Researcher: The site on XkdF, a phage-like element PBSX protein from an uncultured Caudovirales phage, mixes acidic side chains and exposed backbone with nonpolar patches. A binder has to cover the greasy parts without leaving polar groups stripped of water and unpartnered. Ours is a nanobody, numbered sequentially rather than by an antibody scheme.

Target: MATRSRIGVELEGGKVISVYCHHDGYISGVGTDLMEKFPNGTDSSEVEEYIKEGDRSSVDLSYKEWRDERCPPKRRETVSLFFDGDIEEYGYLYTAEGEWLVKKSGSQVERDPVPLAYVLSGTVNI

Starting nanobody: QVQLVESGGGLVQPGRSLRLSCAASGYINRIYSMAWYRQAPGKQRELVASIYSEYLIIYADSVKGRFTISRDNGKNTVYLQMNSLKPEDTAVYYCNVGFKTYWGQGTQVTVSS

Backbone model:
């Protein structure tokens, strides 16, 4: 049973494209790997091109490389609809202004997604 | 392409107050995190306060209880109310968006007798 995640990028106009990531979806896995690969401030077009490669086994291994299979990205109409997925335990979104946000499914909250950098630094726990 | 314009800095005596403002424009969709940093001569820029929402606000220990960060809903404008100012608060204050991604030009605050 893998910890699954959804990785998305916010497009101009507020829509999102996203892919599924099968392994290591928790903060110290996918969260750390995304911030290392695409630090905050990275041009969102770089993340968009990464998302267009399709679903992934992990941050650095696409489904194509893993199983010779490519599943194209899904579209969501809003950031809120991206984060409200039912299956994946974590959602990671790169905003059009260049910041990672994260939300854990089934977390409490009065709280919506929070900046990934605050979670990685230990300032916020989710 | 985000542009940040700070205002409200100045020279004041210890114990007085200032209110800084920063207006953001040129953003693509919307701005989630906004913050104030400061840099005194010869020192590294340090976080003063950040606000993601009314319910997620962080302050540096040195300013807790004296400074209040807020933002205007519906505008991308962040404010820093600075009360009980001390000489140690003397610095250039920078507005920030996107967790260090976009910076203003800075506004000088000098607290001196």
């Amino acid at each position: 049973m893998a910890t699954r995640s959804r990785i998305g990028v916010e497009l101009e106009g507020g829509k999102v494209i996203s892919v599924y990531c099968h392994h290591d979806g928790y903060i110290s896995g996918v969260g750390t790997d995304l911030m290392e690969k695409f630090p905050n401030g990275t041009d969102s077009s770089e993340v968009e091109e990464y998302i267009k490669e399709g679903d992934r086994s992990s941050v650095d291994l696409s489904y194509k490389e893993w199983r010779d299979e490519r599943c194209p990205p899904k579209r969501r109409e809003t950031v809120s609809l991206f984060f409200d997925g039912d299956i994946e335990e974590y959602g990671y979104l790169y905003t059009a202004e260049g910041e990672w946000l994260v939300k854990k499914s089934g977390s409490q909250v009065e709280r919506d997604p929070v900046p990934l950098a605050y979670v990685l630094s230990g300032t916020v726990n989710i | 392409q985000v542009q940040l314009v700070e205002s409200g800095g100045g020279l004041v005596q210890p114990g007085r107050s200032l209110r800084l403002s920063c207006a953001a424009s040129g953003y693509i969709n919307r701005i989630y995190s906004m913050a104030w940093y400061r840099q005194a001569p010869g020192k590294q820029r340090e976080l003063v306060a950040s606000i993601y929402s009314e319910y997620l606000i962080i302050y540096a220990d040195s300013v807790k209880g004296r400074f209040t960060i807020s933002r205007d809903n519906g505008k991308n404008t962040v404010y820093l109310q600075m009360n009980s100012l001390k000489p140690e608060d003397t610095a250039v204050y920078y507005c920030n968006v996107g967790f260090k991604t976009y910076w203003g030009q800075g506004t000088q605050v000098t607290v001196s007798s």

Modeller: Every structure and binding effect here is computed, not measured. Initially, the binder's CDR1 loop meets the target's E10 to G14 stretch and the region from T95 to L101. CDR2 covers the target's P113 to P115 loop, Y118 and V124, while CDR3 contributes the binder's F99. We compare each candidate with the best design so far.

Researcher: Do N to I at position 29 and Y to Q at position 55 make a better or a worse predicted binder?

Modeller: A worse one, with no reliable pose. The binder's N29, in CDR1, hydrogen-bonds to the target's E10 and the backbone of L11, G13 and G14, which isoleucine's side chain cannot do. The binder's Y55 has no steady partner, so I suspect position 29 matters more.

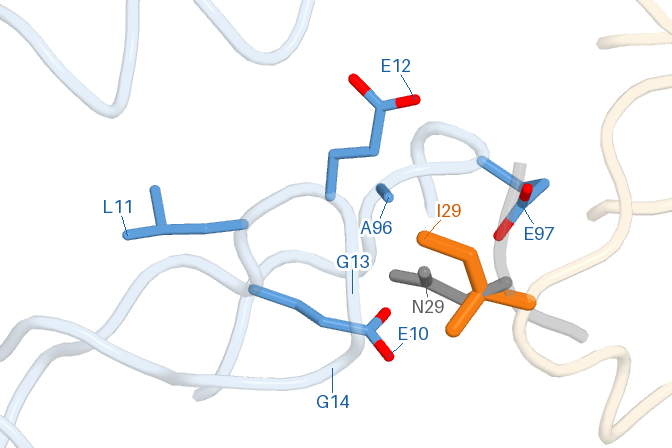
N to I at position 29, overlaid on the earlier pose near target E10 to G14, with the old side chain gray, the new one orange and target residues blue. Dashes in these pictures mark polar contacts in a single prediction; the text follows the consensus of the predictions, so the two can differ.

Researcher: Do N to E at position 29 and Y to D at position 52 strengthen or weaken the modelled complex?

Modeller: They weaken it, leaving the pose uncertain. Glutamate lacks asparagine's hydrogen-bond donor and would face the target's E10. Aspartate removes a CDR2 ring lying against the target's P113, V114 and P115. Either could hurt.

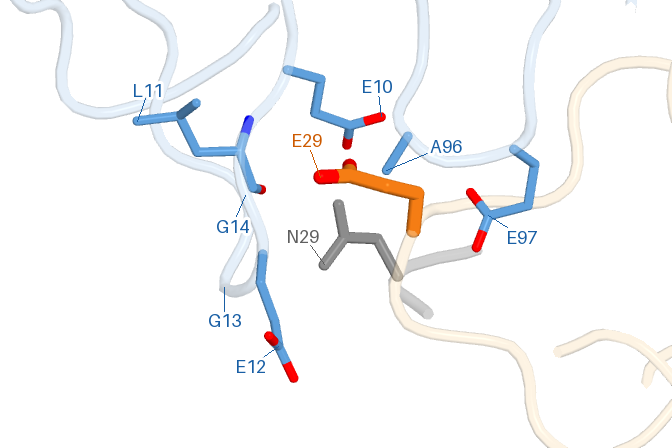
N to E at position 29, overlaid on the earlier pose near target E10 to G14.

Researcher: Does predicted binding rise after Y to F at position 52 and Y to R at position 55?

Modeller: Yes, it rises, and both are carried forward. The binder's F52 gives up a hydrogen bond to the backbone of target P113, but keeps its nonpolar contacts and adds L101. The binder's R55 forms a salt bridge with target D112, where tyrosine had no steady contact. Both changes look chemically suitable, and their shares cannot be separated.

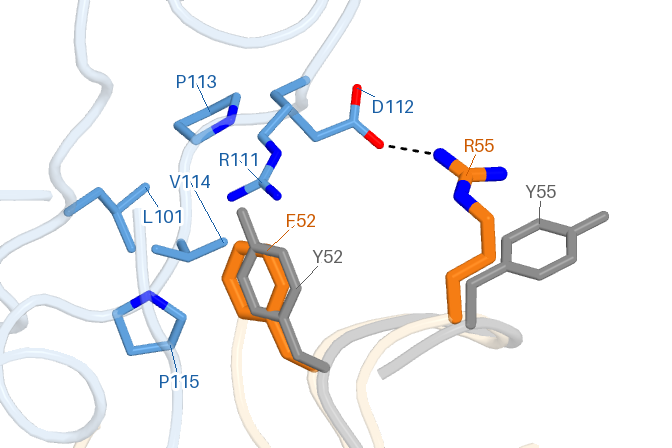
Y to F at position 52 and Y to R at position 55, with target L101 and R111 to P115.

Researcher: Say we put in S to I at position 33 and T to R at position 101. Gain, loss or no real change in predicted binding?

Modeller: Loss. The binder's S33 hydrogen-bonds to target E99, whereas isoleucine merely rests against E99 and P115, perhaps shielding a charge without partnering it. The binder's R101, in CDR3, skims more of the target than threonine does but forms no salt bridge. Its F52 also loses target L101.

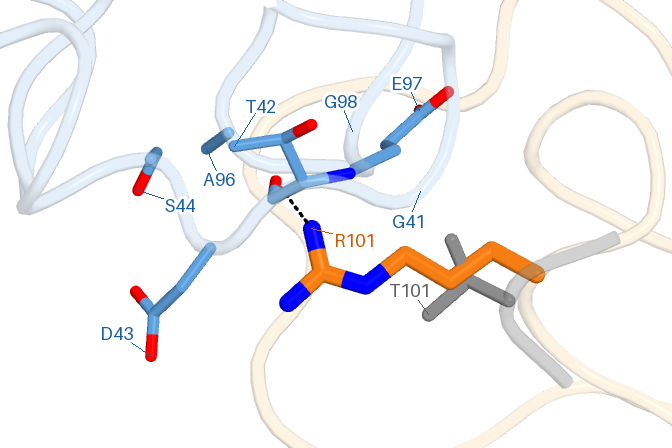
T to R at position 101, near target G41 to S44 and A96 to G98.

Researcher: Is the predicted binder better or worse with S to R at position 50 and G to T at position 98?

Modeller: Far worse, and no dependable pose emerges. The binder's S50 hydrogen-bonds to target Y118, and a long, charged arginine may not suit that spot. The binder's G98 only grazes the target, but threonine could restrict the shape of CDR3.

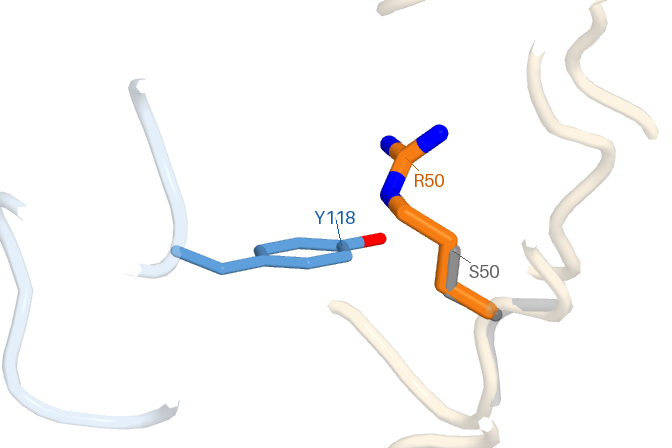
S to R at position 50, overlaid on the earlier pose near target Y118.

Researcher: Do Y to F at position 32 and G to N at position 98 strengthen or weaken the computed complex?

Modeller: They weaken it greatly, with no trustworthy pose. In the best design so far, the binder's Y32 lies against target T95 and L101 and hydrogen-bonds to E10. Phenylalanine keeps the ring but lacks the hydroxyl. Losing the CDR3 glycine could also contribute.

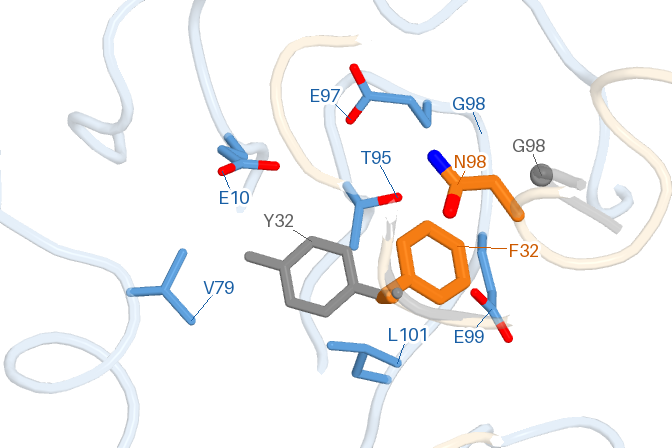
Y to F at position 32 and G to N at position 98, overlaid on the earlier pose near target E10, T95, E97 and L101.

Researcher: Does predicted binding rise after Y to F at position 32 and I to K at position 58?

Modeller: No, it falls sharply, again without a settled pose. The recurrence suggests that the tyrosine's hydroxyl matters. However, lysine also puts a charge where the binder's I58 makes nonpolar contact with target Y118 and T123, so neither substitution is isolated.

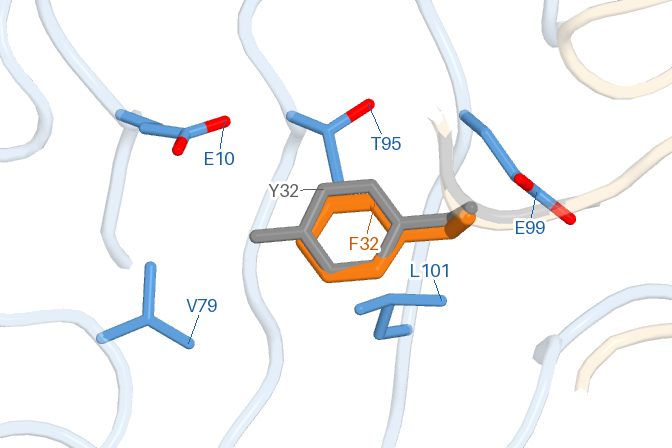
Y to F at position 32, overlaid on the earlier pose near target E10, T95 and L101.

Researcher: Take I to V at position 28 with Y to T at position 32. Does the model show a gain, a loss or no real change?

Modeller: A loss, and the pose is unresolved. Valine shortens a side chain that touches target E12 and A96. Threonine has a hydroxyl, but probably lacks the reach to span target E10, T95 and L101 as tyrosine does.

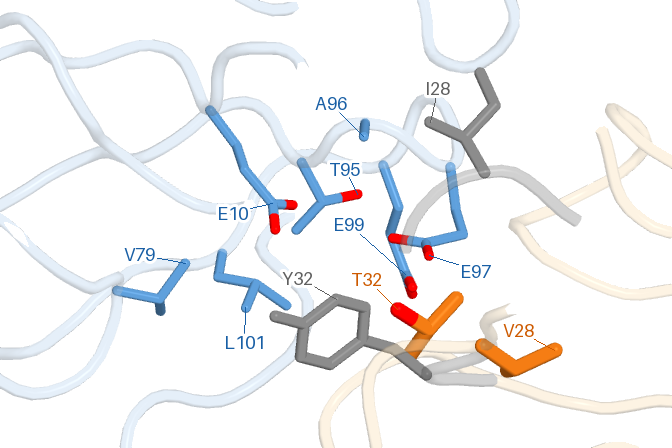
I to V at position 28 and Y to T at position 32, near target E10, T95, A96, E97 and L101.

Researcher: Would R to Y at position 55 and T to G at position 101 give a better or a worse predicted binder?

Modeller: Worse, with no convincing placement. Tyrosine cannot keep the salt bridge to target D112. The binder's T101 only brushes target G41, E97 and G98, though glycine might loosen CDR3. The contacts do not settle which matters.

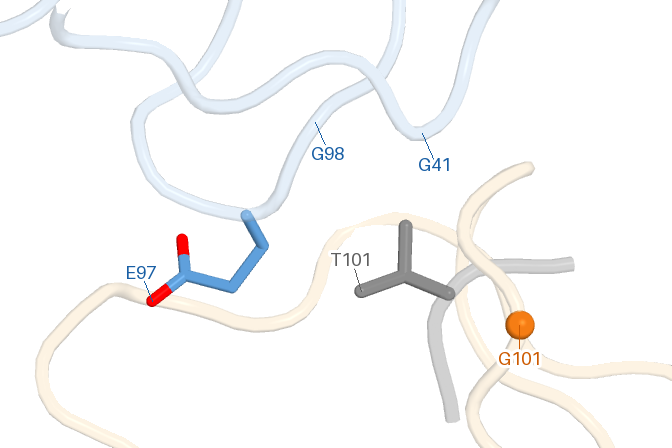
T to G at position 101, overlaid on the earlier pose near target G41, E97 and G98.

Researcher: Do Y to S at position 27 and G to L at position 98 strengthen or weaken the predicted complex?

Modeller: They weaken it. The binder's S27 sits closer against target E97, its L98 meets target E99, and its S53 gains a hydrogen bond to target D112. Meanwhile its F52 trades target L101 for Y118, and its I58 leaves target T123. These mixed changes do not clearly explain the loss.

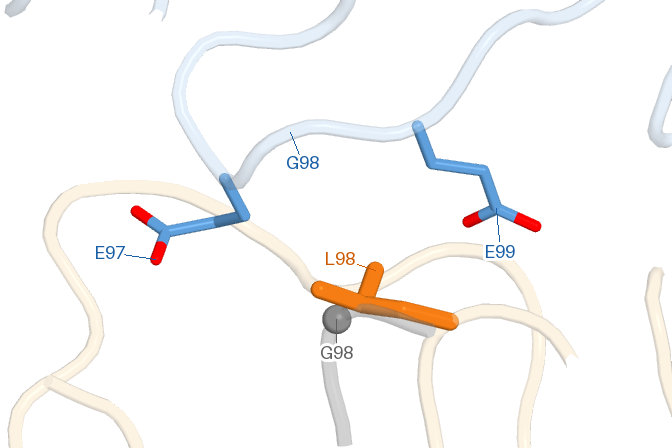
G to L at position 98, with target E97, G98 and E99.

Researcher: Does computed binding rise after Y to S at position 27 and F to W at position 99?

Modeller: No, it falls. The binder's W99 keeps phenylalanine's contacts with target N40 and A117 and adds Y118. But its S27 has no steady partner, its I28 leaves target E12, and its I28 and N29 lose their backbone hydrogen bonds to target E97. The larger ring may not compensate for a looser CDR1.

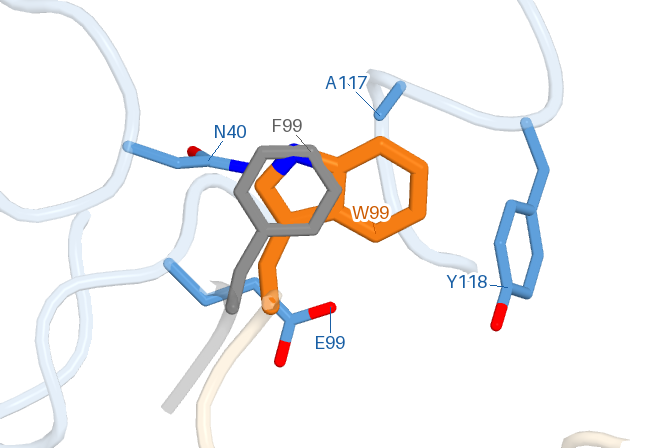
F to W at position 99, with target N40, E99, A117 and Y118.

Researcher: Suppose we make Y to F at position 27 and I to K at position 28. Predicted gain, loss or no real change?

Modeller: Gain, and both stay in. The binder's F27 rests against target E97, which tyrosine only grazed. Its K28 keeps contact with target E12 and adds a salt bridge, as lysine offers both a hydrocarbon stem and a positive tip. Together they apparently outweigh the loss of hydrogen bonds from this loop to target E97 and G13.

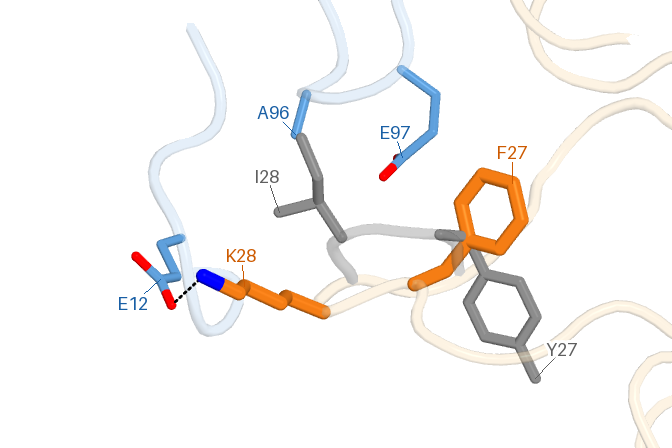
Y to F at position 27 and I to K at position 28, with target E12, A96 and E97.

Researcher: Is the modelled binder better or worse after L to Y at position 56 and K to G at position 100?

Modeller: Better, and this becomes the best design so far. Leucine touches target P115, Y118 and V124. Tyrosine exchanges P115 for V114 and hydrogen-bonds to E110, suiting a nonpolar patch with an acidic edge. The binder's R55 now pairs with E110 too, although its S50 loses the bond to target Y118. Neither residue at position 100 has a steady contact, but glycine could help indirectly.

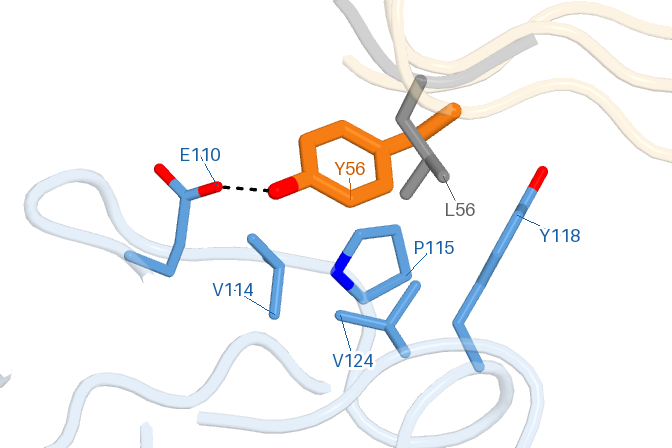
L to Y at position 56, with target E110, V114, P115, Y118 and V124.

Researcher: Do N to G at position 29 and I to V at position 58 strengthen or weaken the modelled complex?

Modeller: They weaken it severely. Glycine makes a backbone hydrogen bond to target E97, but asparagine's bonds to E10 and L11 vanish, along with its contacts with E12 and A96. Valine still touches target Y118 and adds T123, so the missing amide is the likelier cause.

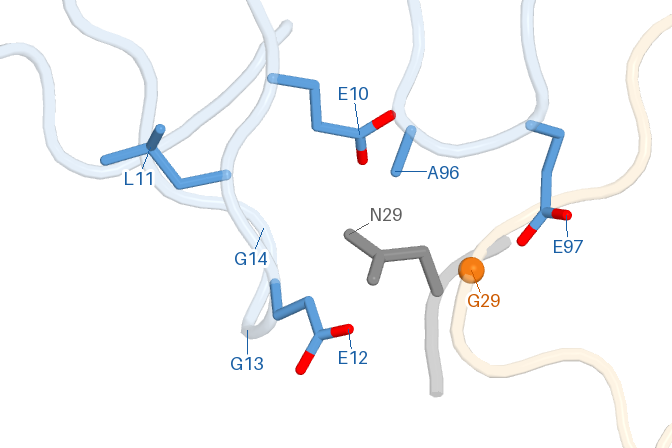
N to G at position 29, with target E10 to G14, A96 and E97.

Researcher: Does predicted binding rise after K to Y at position 28 and Y to E at position 32?

Modeller: No, it drops steeply, and the binder docks differently. The salt bridge to target E12 disappears. Glutamate replaces the ring against target T95 and L101 and only skims E97, plausibly a poor match for such acidic surroundings.

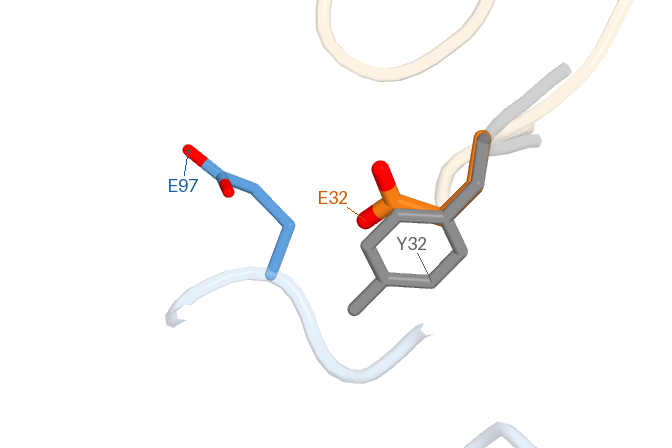
Y to E at position 32 near target E97, with the old binder overlaid on the new pose.

Researcher: Consider Y to R at position 32 and F to I at position 52. Gain, loss or no real change in the prediction?

Modeller: A large loss, with no reliable pose. Both original rings touch target L101, and the binder's F52 also covers target V114 and P115. Arginine's charge and isoleucine's smaller, branched shape probably cannot reproduce that fit.

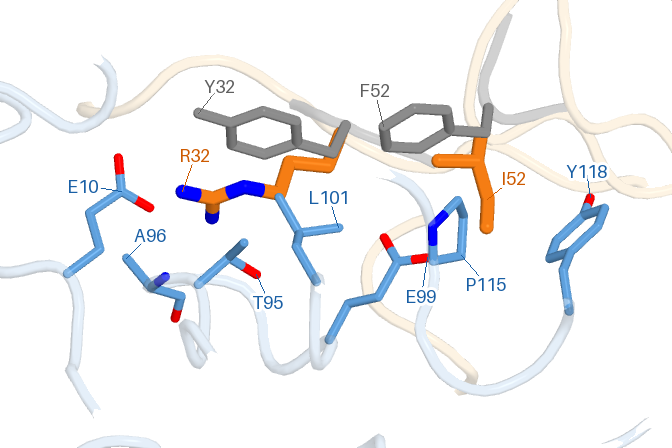
Y to R at position 32 and F to I at position 52, overlaid on the earlier pose near target T95, L101 and P115.

Researcher: Do S to Y at position 50 and Y to L at position 102 make a better or a worse predicted binder?

Modeller: A better one, and both are kept. Serine now only brushes target Y118, whereas tyrosine reaches target E99, lying against it and hydrogen-bonding to it. Bulk can therefore fit here. The binder's I57 and F99 gain backbone hydrogen bonds to target Y118 and E97, respectively. Position 102 has no steady contact either way, so tyrosine is the likelier contributor.

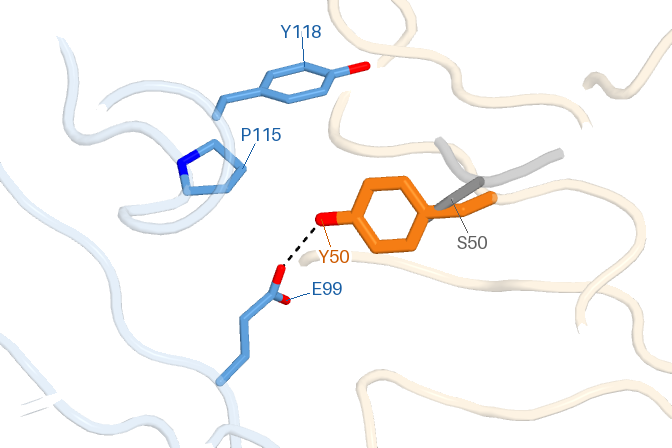
S to Y at position 50, with target E99, P115 and Y118.

Researcher: Do Y to S at position 32 and Y to F at position 56 strengthen or weaken the computed complex?

Modeller: They weaken it greatly, and the pose changes. Serine leaves target T95 and L101 for E97 and E99. Phenylalanine cannot hydrogen-bond to target E110 and moves to L101, D112 and P113. These new contacts probably reflect a displaced binder.

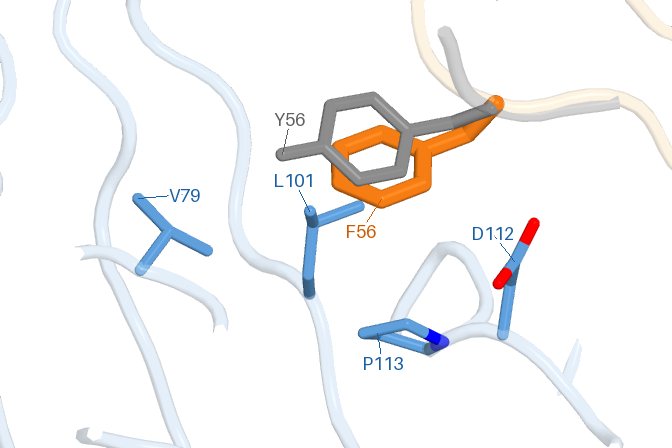
Y to F at position 56 near target V79, L101, D112 and P113, with the old binder overlaid on the new pose.

Researcher: Does predicted binding rise after R to Y at position 55 and Y to L at position 56?

Modeller: No, it stays about level, and the best design so far stands. The salt bridge and hydrogen bond to target E110 both go. Leucine touches target P115 and V124, and the binder's Y50 gains target Y118, which may compensate. Bonding to E110 seems dispensable in this background.

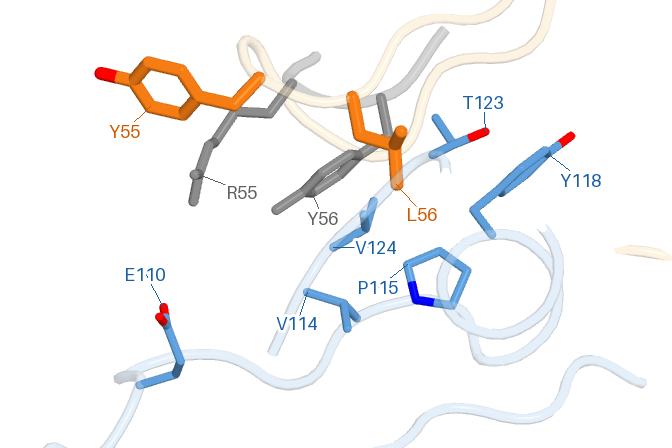
R to Y at position 55 and Y to L at position 56, with target E110, V114, P115, Y118 and V124.

Researcher: Which design is best overall?

Modeller: The one carrying F27, K28, Y50, F52, R55, Y56, G100 and L102. It is predicted to bind far better than the start, and its modelled interface is confident.

Final nanobody: QVQLVESGGGLVQPGRSLRLSCAASGFKNRIYSMAWYRQAPGKQRELVAYIFSERYIIYADSVKGRFTISRDNGKNTVYLQMNSLKPEDTAVYYCNVGFGTLWGQGTQVTVSS

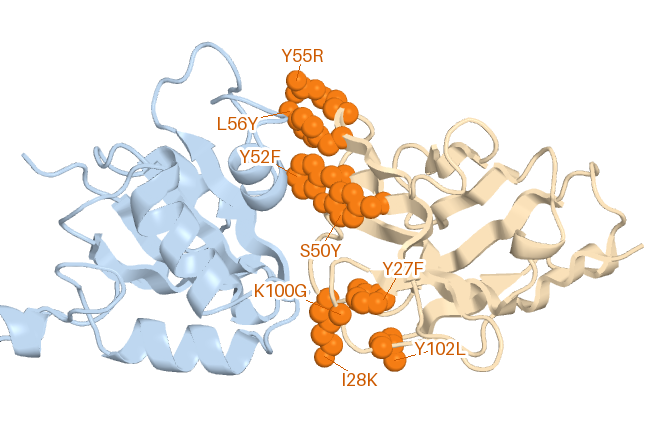
The whole final complex, with the target pale blue, the binder pale orange and side chains that differ from the start as orange spheres.

Researcher: What does this target want from a binder?

Modeller: The predictions favor hydrogen-bond donors facing its acids and rings covering its nonpolar patches, though paired substitutions leave individual credit uncertain. In CDR1, that means asparagine at 29 for target E10 and the nearby backbone, and tyrosine at 32 against target T95 and L101. Every candidate replacing either fares worse. Phenylalanine at 27, lysine at 28 and serine at 33 suit target E97, E12 and E99, respectively.

In CDR2, they favor tyrosine at 50 for target E99, phenylalanine at 52 over target L101, V114 and P115, and a nonpolar residue at 58 against target Y118. Arginine at 55 and tyrosine at 56 suit target E110 but appear replaceable. In CDR3, they favor keeping glycine at 98 and phenylalanine at 99, with the backbone bonding to target E97. They argue against acids at 29, 32 or 52, positive charges at 32, 50 or 58, and extra contact that comes at the expense of CDR1's hold.